Substitutions in a minibinder against a BlaI/MecI/CopY family regulator

The target is a BlaI/MecI/CopY family transcriptional regulator from Peptostreptococcaceae, or possibly one domain of it.

Target sequence: MNFNIKRLPDGEFSIMKIIWGLNPPITTHDISQSSNFDVNLKPQTVLTILARLTEKGFLTSERKGKERLYTPIISEKEYLDIETGDFLHRYSGNSMGSLIKTLCNESKLTKQDLDDLKIWFSKKE

Starting minibinder, 65 residues: PPTREERRKPRVTRIFLAFARDHQRDKARVRRRGDPDAAGKATRNQRLVDVFRNMAEGLEEELAQ

Structure prediction before any mutation:
């Protein structure tokens, strides 16, 4: 509630997810070697994403010779708390029924599972 | 003060973990299909995995203290 940081677009998130799994300082080569890297991303696209993440305060960068080294400023846990809060706010603020309907469409829940979720949300303090 | 009835939070924790497992399975299935948007779909599933796991962890931390 007190954060101005927004959910990242999917492309930026996928790159940050890779970065959080690496040991800083990080190069673009390190990113491209990750098993989770989308091999269809062009190098210029990766550089653009890194610039955006730096501008948004997720990374710092510094030059070392002819390459840039990146270091995360925002930890994975810090970002995940923001995204989780945003997720809950979207659903608890609009309607509990909407959240439950979304979960039913994406997962096979038992009736007991749905009842447990309803009780938990109704008892939130 | 906590009671045996308030241990329902562990059941809600298990539900969140089950959702995370479901989305992890969906992520793997999407990658195997060769879908042109497979990377995007895998990313969206990973985000849901992370969120549900985080909710489960946060609830467990509340119960521990």
């Amino acid at each position: 509630m007190n954060f101005n940081i927004k959910r990242l677009p999917d492309g930026e998130f996928s790159i940050m997810k890779i970065i959080w799994g690496l040991n800083p300082p990080i190069t673009t080569h390190d990113i491209s070697q990750s098993s989770n890297f989308d091999v269809n991303l062009k190098p210029q696209t990766v550089l653009t994403i890194l610039a955006r993440l730096t501008e948004k305060g997720f990374l710092t960068s510094e030059r070392k010779g002819k390459e840039r080294l990146y270091t995360p400023i925002i930890s994975e846990k810090e970002y995940l708390d923001i995204e989780t809060g945003d997720f809950l706010h979207r659903y608890s603020g609009n309607s509990m029924g909407s959240l439950i309907k979304t979960l039913c469409n994406e997962s096979k829940l038992t009736k007991q599972d749905l009842d447990d979720l309803k009780i938990w949300f109704s008892k939130k303090e | 003060p906590p009671t045996r009835e308030e241990r329902r939070k562990p059941r809600v924790t298990r539900i969140f973990l089950a959702f995370a497992r479901d989305h992890q399975r969906d992520k793997a299935r999407v990658r195997r299909r060769g879908d042109p948007d497979a990377a995007g779909k895998a990313t969206r599933n990973q985000r849901l995995v992370d969120v549900f796991r985080n909710m489960a962890e946060g609830l467990e931390e509340e119960l521990a203290q």

Every structure and binding outcome here is a computed prediction, and none has been checked by experiment.

1. Problem: The starting design is the first template, meaning the best design so far, on which a variant is built and against which it is judged. Is F19Y/T43I/R47M predicted to improve binding to the target? Solution: No, it makes predicted binding far worse. In the template, Arg47 on binder helix 2 forms salt bridges with target Asp10 and Glu83, hydrogen bonds to Tyr79 and the Leu8 backbone, and rests against Phe13. Binder Thr43 also meets target Asp10 and Phe13, while Phe19 on binder helix 1 touches target Leu103. The variant cannot be placed reliably on the target. Methionine cannot sustain the charged network of arginine, which is a likely cause, although the other two substitutions may contribute.

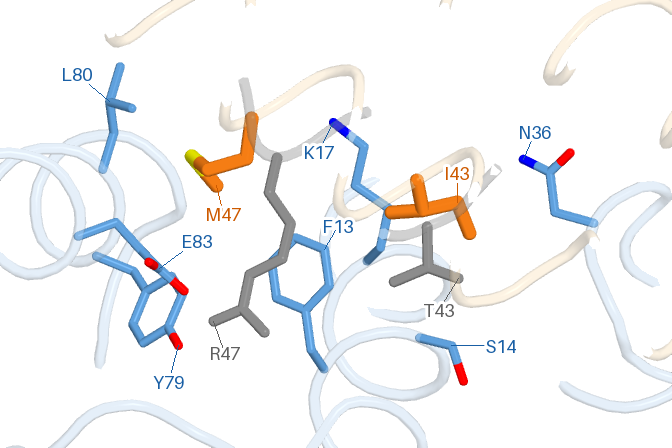
R47M and T43I near target Phe13, Tyr79 and Glu83, with old side chains in gray, new ones in orange and target residues in blue. Throughout, dashed lines are the polar contacts of just the one model drawn; the text follows the consensus of the predictions, so the two can differ.

2. Problem: The V51D variant and the template are predicted to bind about equally. True or false? Solution: False; the variant is predicted to bind far worse. Val51 on binder helix 2 sits against target Glu83, Thr84 and Phe87, and with aspartate there the model finds no convincing binding arrangement. A carboxylate would probably be costly to bury beside an aromatic ring, and target Glu83 would be expected to repel it.

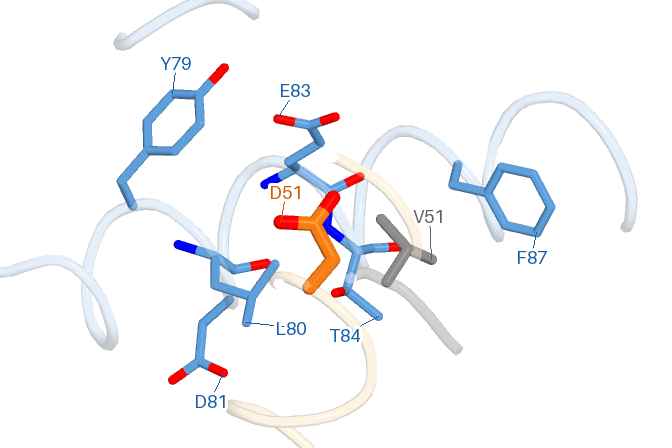
V51D overlaid on the template's pose, with target Glu83, Thr84 and Phe87.

3. Problem: Is I15H/D22Q/V51Y expected to impair binding? Solution: Yes, predicted binding is severely impaired. On binder helix 1, Ile15 only grazes target Asp113 and Asp22 has no lasting contact, whereas binder Val51 nestles among target Glu83, Thr84 and Phe87. The variant's position on the target is uncertain. Tyrosine may be too large for the space that valine fills, but its effect is not separated from those of the helix 1 changes.

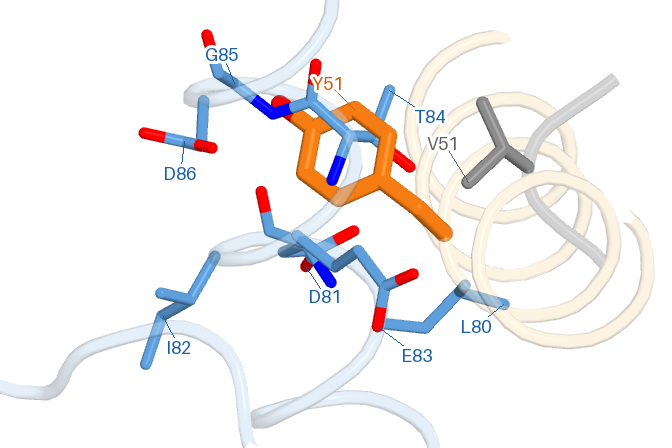
V51Y superimposed on the template's pose, with target Leu80, Glu83 and Thr84.

4. Problem: Rate the predicted effect of R11Y/I15F/F52D: helps, hurts, or neutral? Solution: It hurts greatly. Binder Arg11 and Ile15 lightly brush target Asp116 and Asp113, respectively, and Phe52 on binder helix 2 lies against target Phe87. No dependable complex emerges for the variant. Exchanging an aromatic contact for a negative charge is a plausible cause, though the two new rings on helix 1 could also interfere.

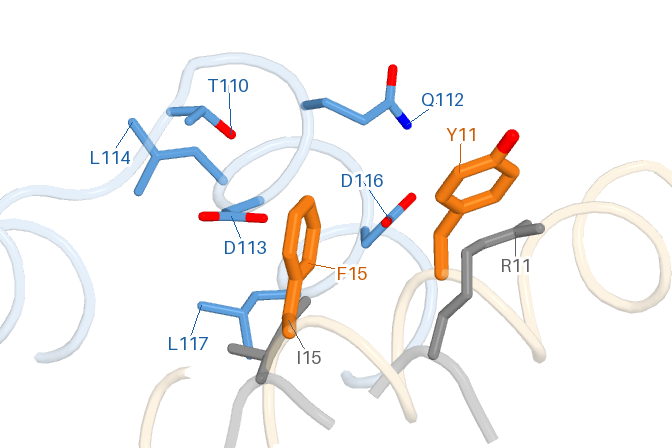
I15F and R11Y overlaid on the template's pose, with target Asp113, Asp116 and Leu117.

5. Problem: Does K9I/V51W/M55L improve predicted binding? Solution: No, it makes it far worse. Binder Lys9 has no regular partner, but binder Val51 and Met55, a turn apart on helix 2, together cover target Glu83, Thr84, Phe87 and Leu88. The variant's contacts cannot be assigned with confidence. Both helix 2 replacements are hydrophobic, so the trouble may be shape: tryptophan is much bulkier than valine, and leucine is shorter than methionine and branched. No one substitution can be singled out.

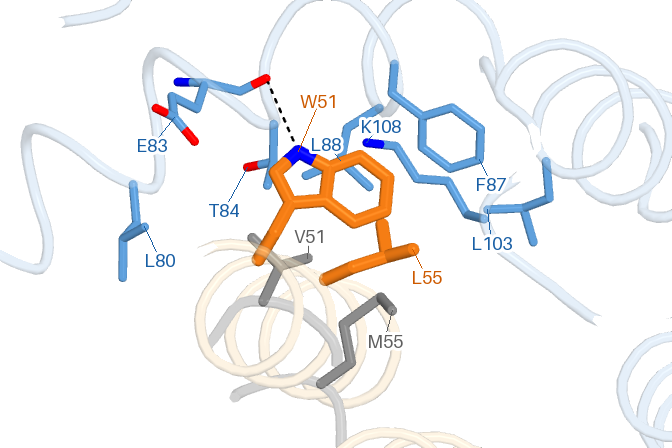
V51W and M55L with target Glu83, Thr84, Phe87 and Leu88.

6. Problem: The F16H/R44Q/D50R variant is expected to bind about as well as the template. True or false? Solution: False; its predicted binding is far worse. In the template, binder Phe16 contacts target Leu117, binder Arg44 pairs with target Asp10, and binder Asp50 pairs with target Lys17. The variant has no well-defined bound position. It makes a hydrophobic contact more polar, gives up the charges behind both salt bridges and puts a positive group where target Lys17 could repel it. Any of these might matter.

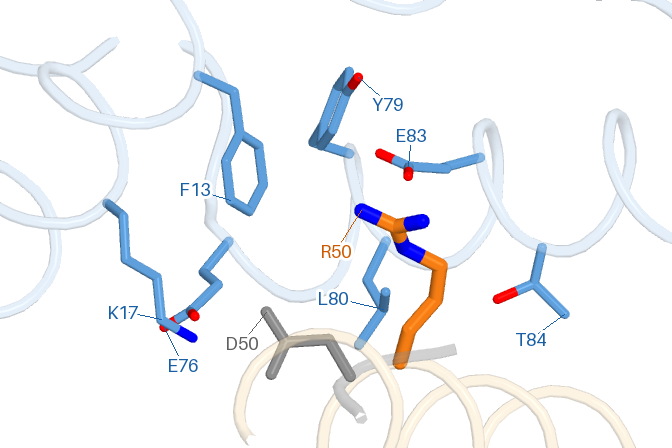
D50R placed on the template's pose, with target Lys17, Glu76 and Leu80.

7. Problem: Does R8N/R44F/Q46V impair modelled binding? Solution: Yes, by a wide margin. Binder Arg8 makes no consistent contact in this template. On binder helix 2, Arg44 forms a salt bridge with target Asp10, and Gln46 leans on target Lys17. The model cannot settle how the variant would sit. Phenylalanine offers an aspartate no countercharge, so the result fits a role for binder Arg44, but here, as in variant 6, other positions change with it.

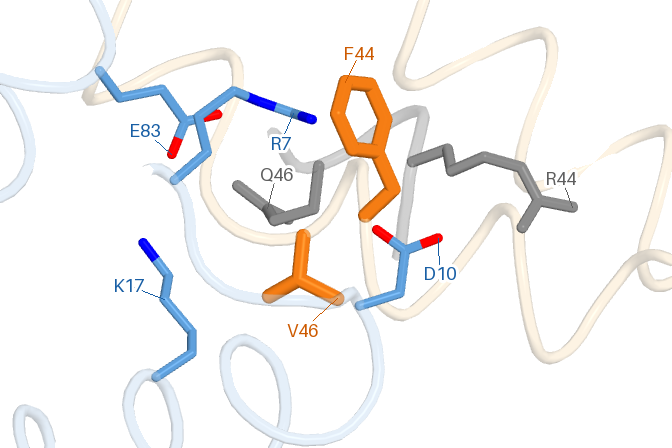
R44F and Q46V overlaid on the template's pose, with target Arg7, Asp10 and Lys17.

8. Problem: Rate D50Q for predicted binding: helps, hurts, or neutral? Solution: It hurts badly. Binder Asp50 forms a salt bridge with target Lys17 and touches Leu80, though it also lies near the like charge of target Glu76. With glutamine, no trustworthy placement is found. A neutral amide should ease the repulsion but forfeit the salt bridge, so this lone substitution suggests that the attraction to target Lys17 matters more.

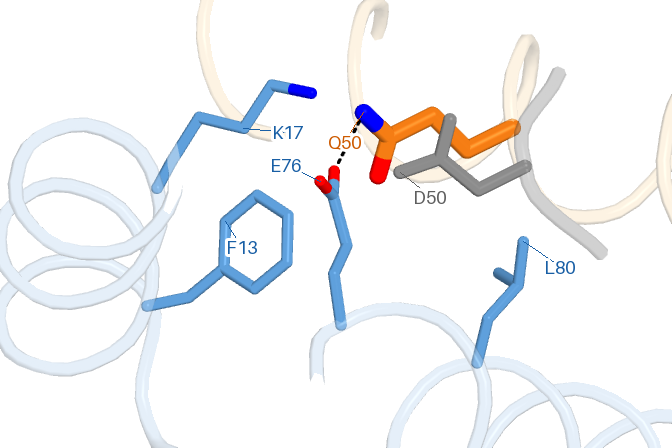
D50Q with target Phe13, Lys17, Glu76 and Leu80.

9. Problem: Is M55R predicted to improve binding? Solution: No, predicted binding becomes far worse. Binder Met55 lies across target Thr84, Phe87 and Leu88, and the arginine variant yields no reliable complex. Both side chains are long and flexible, but arginine ends in a charged group that this largely nonpolar patch probably cannot accommodate.

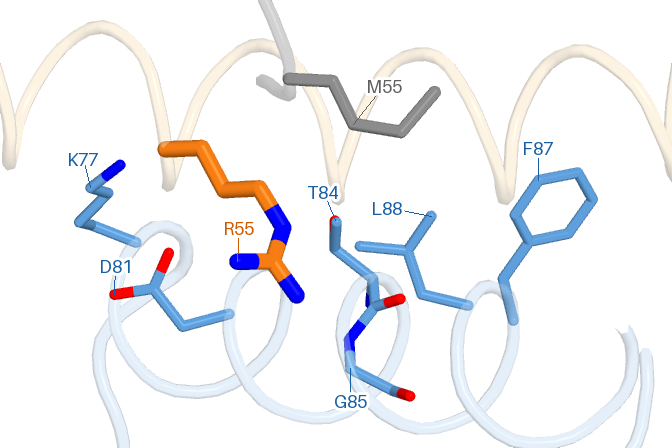
M55R superimposed on the template's pose, with target Thr84, Phe87 and Leu88.

10. Problem: The I15H/H23Y/T43Y variant and the template bind about equally in the model. True or false? Solution: False; the variant is predicted to bind far worse. Binder Ile15 skims target Asp113 and binder His23 has no persistent contact, while Thr43 on binder helix 2 fits against target Asp10 and Phe13. The variant's binding geometry is unresolved. Tyrosine could crowd a site suited to a small residue, although the helix 1 substitutions cannot be ruled out.

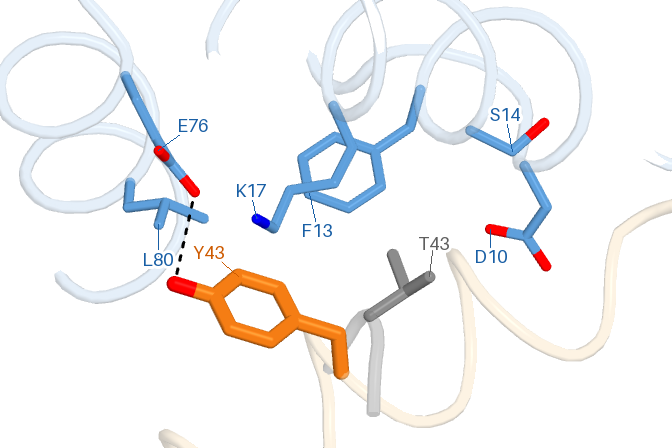
T43Y with target Asp10, Phe13, Ser14 and Lys17.

11. Problem: Is F16D expected to impair binding? Solution: Yes, predicted binding is greatly impaired. Phe16 on binder helix 1 rests on target Leu117, and with aspartate the binder has no credible position on the target. A short, charged side chain is a poor partner for leucine, so the result suggests that hydrophobic packing matters on helix 1 as well. Losing the ring might also disturb the binder's own fold.

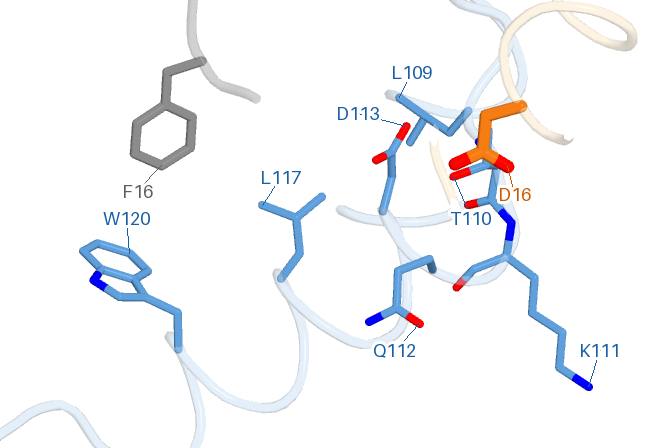
F16D overlaid on the template's pose, with target Asp113, Leu117 and Trp120.

12. Problem: Rate the modelled effect of D35G: helps, hurts, or neutral? Solution: It helps greatly. Position 35 lies in a binder loop, and neither aspartate nor glycine there keeps a contact with the target. Elsewhere, binder Arg31 gains a hydrogen bond to the backbone of target Ser35. Glycine permits backbone angles that other residues disfavor, so it may let the loop turn more easily and seat the helices better, but the contacts alone do not explain so large a gain. The D35G variant becomes the template.

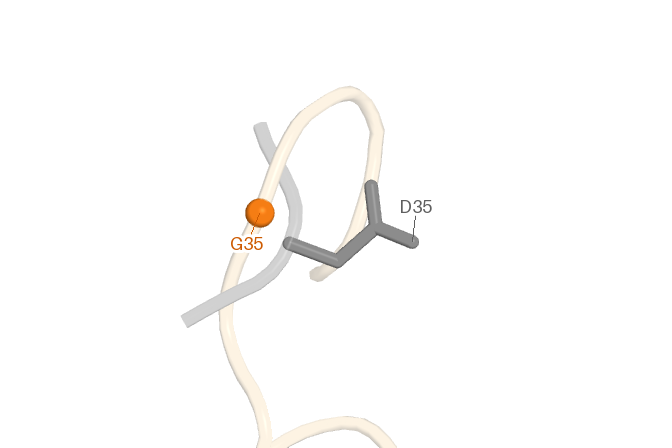
D35G with the earlier binder laid onto the variant's pose and no target residue near enough to draw.

13. Problem: Does T13I improve predicted binding? Solution: No, it is roughly neutral. Neither threonine nor isoleucine at this position on binder helix 1 engages the target steadily, which may be why the added hydrophobicity makes little difference. Binder Ile15 picks up a contact with target Leu109 without evident benefit, and T13I is not carried forward.

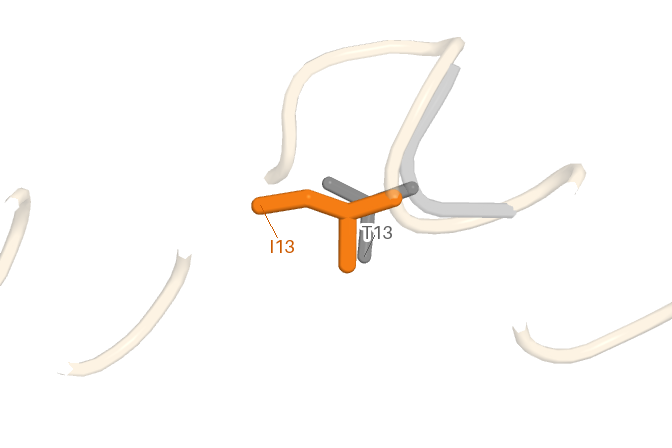
T13I, with no target residue close enough to show.

14. Problem: The F52L/N54Y/M55Y variant and the template are predicted to bind about equally. True or false? Solution: False; the variant's predicted binding is far worse. Binder Asn54 hydrogen bonds to target Lys77, Asp81 and Thr84 and touches Leu80. Binder Phe52 and Met55 both meet target Phe87, and the methionine also reaches target Thr84 and Leu88. The variant cannot be positioned with any certainty. Tyrosine is unlikely to reproduce the compact hydrogen bonding of asparagine, and the other changes reshape the hydrophobic face, so the blame may be shared.

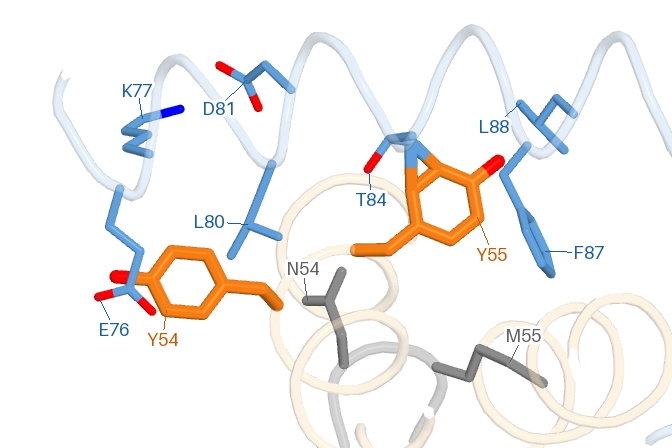
N54Y and M55Y with target Lys77, Asp81, Thr84 and Phe87.

15. Problem: Does A18K/H23F/D26E impair computed binding? Solution: No; predicted binding is left about the same. None of these positions on binder helix 1 has a stable target contact in the template. In the variant, binder Lys18 meets target Ser107 and binder Phe23 meets target Leu103, while binder Glu26 remains unengaged. Binder Arg8 also gains a salt bridge with target Asp116 and lies against it and Ile119. The added contacts bring no clear advantage, for reasons the structure does not reveal, and the template is unchanged.

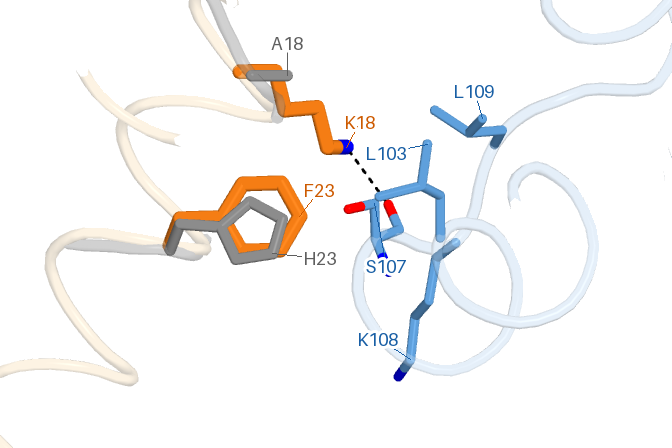
A18K and H23F with target Leu103, Ser107 and Lys108, the earlier binder laid onto the variant's pose.

16. Problem: Rate Q24E for predicted binding: helps, hurts, or neutral? Solution: Neutral. Position 24 on binder helix 1 has no regular target partner before or after, so the new charge presumably has little to act on. Elsewhere, binder Ile15 meets target Leu109 and the backbone of binder Gly58 hydrogen bonds to target Trp120, while binder Arg31 loses its bond to target Ser35. These changes may offset one another, and Q24E is not kept.

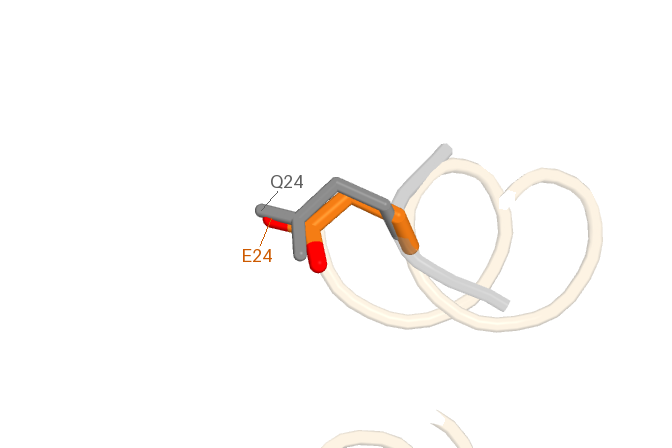
Q24E, with no target residue within drawing range.

17. Problem: Is P10R/A18K/H23F predicted to improve binding? Solution: Yes, predicted binding improves. Binder Pro10 grazes target Asp116 in the template, whereas arginine there has no lasting contact. At two previously unengaged positions, binder Lys18 brushes target Ser107 and Lys108, and binder Phe23 makes a hydrophobic contact with target Leu103. The binder shifts on the target, and its Arg8 forms a salt bridge with target Asp116 and lies against it and Ile119. Variant 15 gains the same binder Phe23 and Arg8 contacts without improving, so they are not the whole explanation. Removing proline, which tends to disrupt helices, may steady helix 1, but P10R is never tried alone and variant 15 also carries D26E. All three substitutions join D35G in the template.

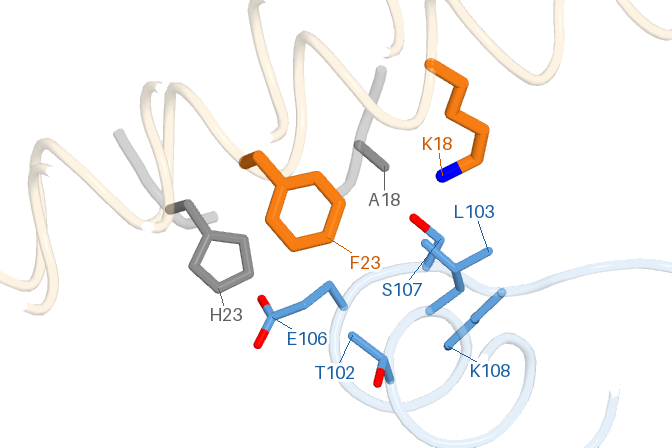
H23F and A18K with target Leu103, Glu106, Ser107 and Lys108.

18. Problem: The R11S variant and the template are expected to bind about equally. True or false? Solution: True, about equally in the prediction. In this template, Arg11 on binder helix 1 forms a salt bridge with target Asp116. Serine touches the same residue and hydrogen bonds to it, which may be an adequate replacement. Binder Phe16 gains a contact with target Phe121 and binder Lys18 settles against target Ser107, while binder Glu62 loses its salt bridge with target Lys124. R11S is not adopted.

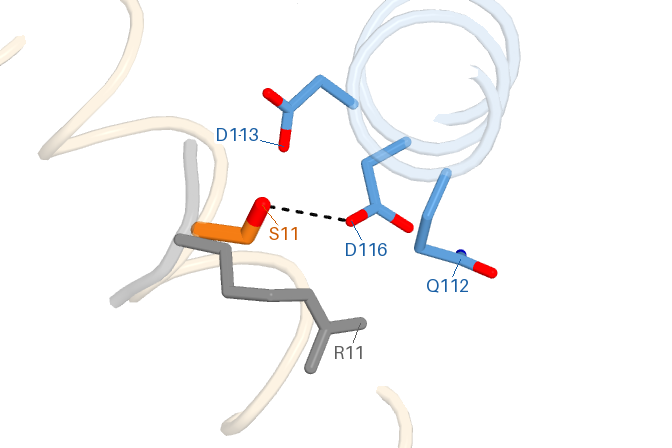
R11S with target Gln112, Asp113 and Asp116.

The best design overall is variant 17, which carries P10R/A18K/H23F/D35G relative to the start. It is predicted to bind far better than the starting design, and its interface is modelled with confidence.

Final sequence: PPTREERRKRRVTRIFLKFARDFQRDKARVRRRGGPDAAGKATRNQRLVDVFRNMAEGLEEELAQ

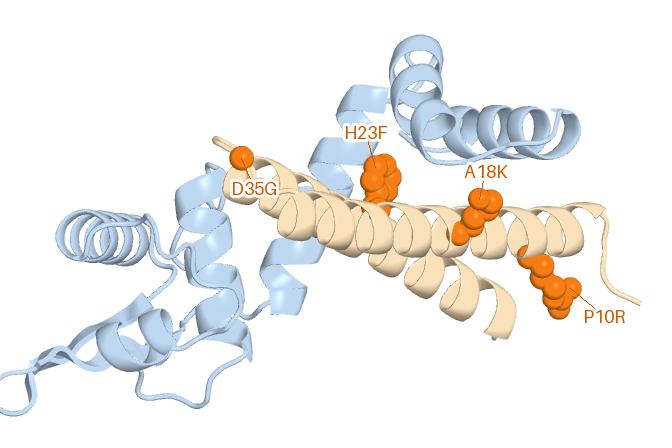
The whole final complex, with the target in pale blue, the binder in pale orange and the side chains that differ from the start as orange spheres.

Against this target, the predictions favor keeping the contact face of binder helix 2 intact. Its polar side uses Arg44 and Arg47 against target Asp10, with the latter also reaching target Glu83. Binder Asp50 pairs with target Lys17, and binder Asn54 bonds to target Lys77, Asp81 and Thr84. A small residue, binder Thr43, lies beside target Phe13, while binder Val51, Phe52 and Met55 supply compact, aromatic and flexible hydrophobic side chains around target Phe87. The evidence is most direct for binder positions 50, 51 and 55, each of which is changed alone.

On binder helix 1, the predictions favor hydrophobic rings, with Phe16 facing target Leu117 and Trp120, and Phe19 and Phe23 facing target Leu103. Only Phe16 is tested by itself. Target Asp116 pairs with binder Arg8 and accepts either arginine or serine at binder position 11. Away from direct contact, glycine is strongly favored at binder loop position 35, and P10R/A18K/H23F is favored as a set. The predictions argue against placing charges on the hydrophobic patches, removing the negative charge at binder position 50 and, less certainly, putting large rings at binder positions 43, 51 or 54.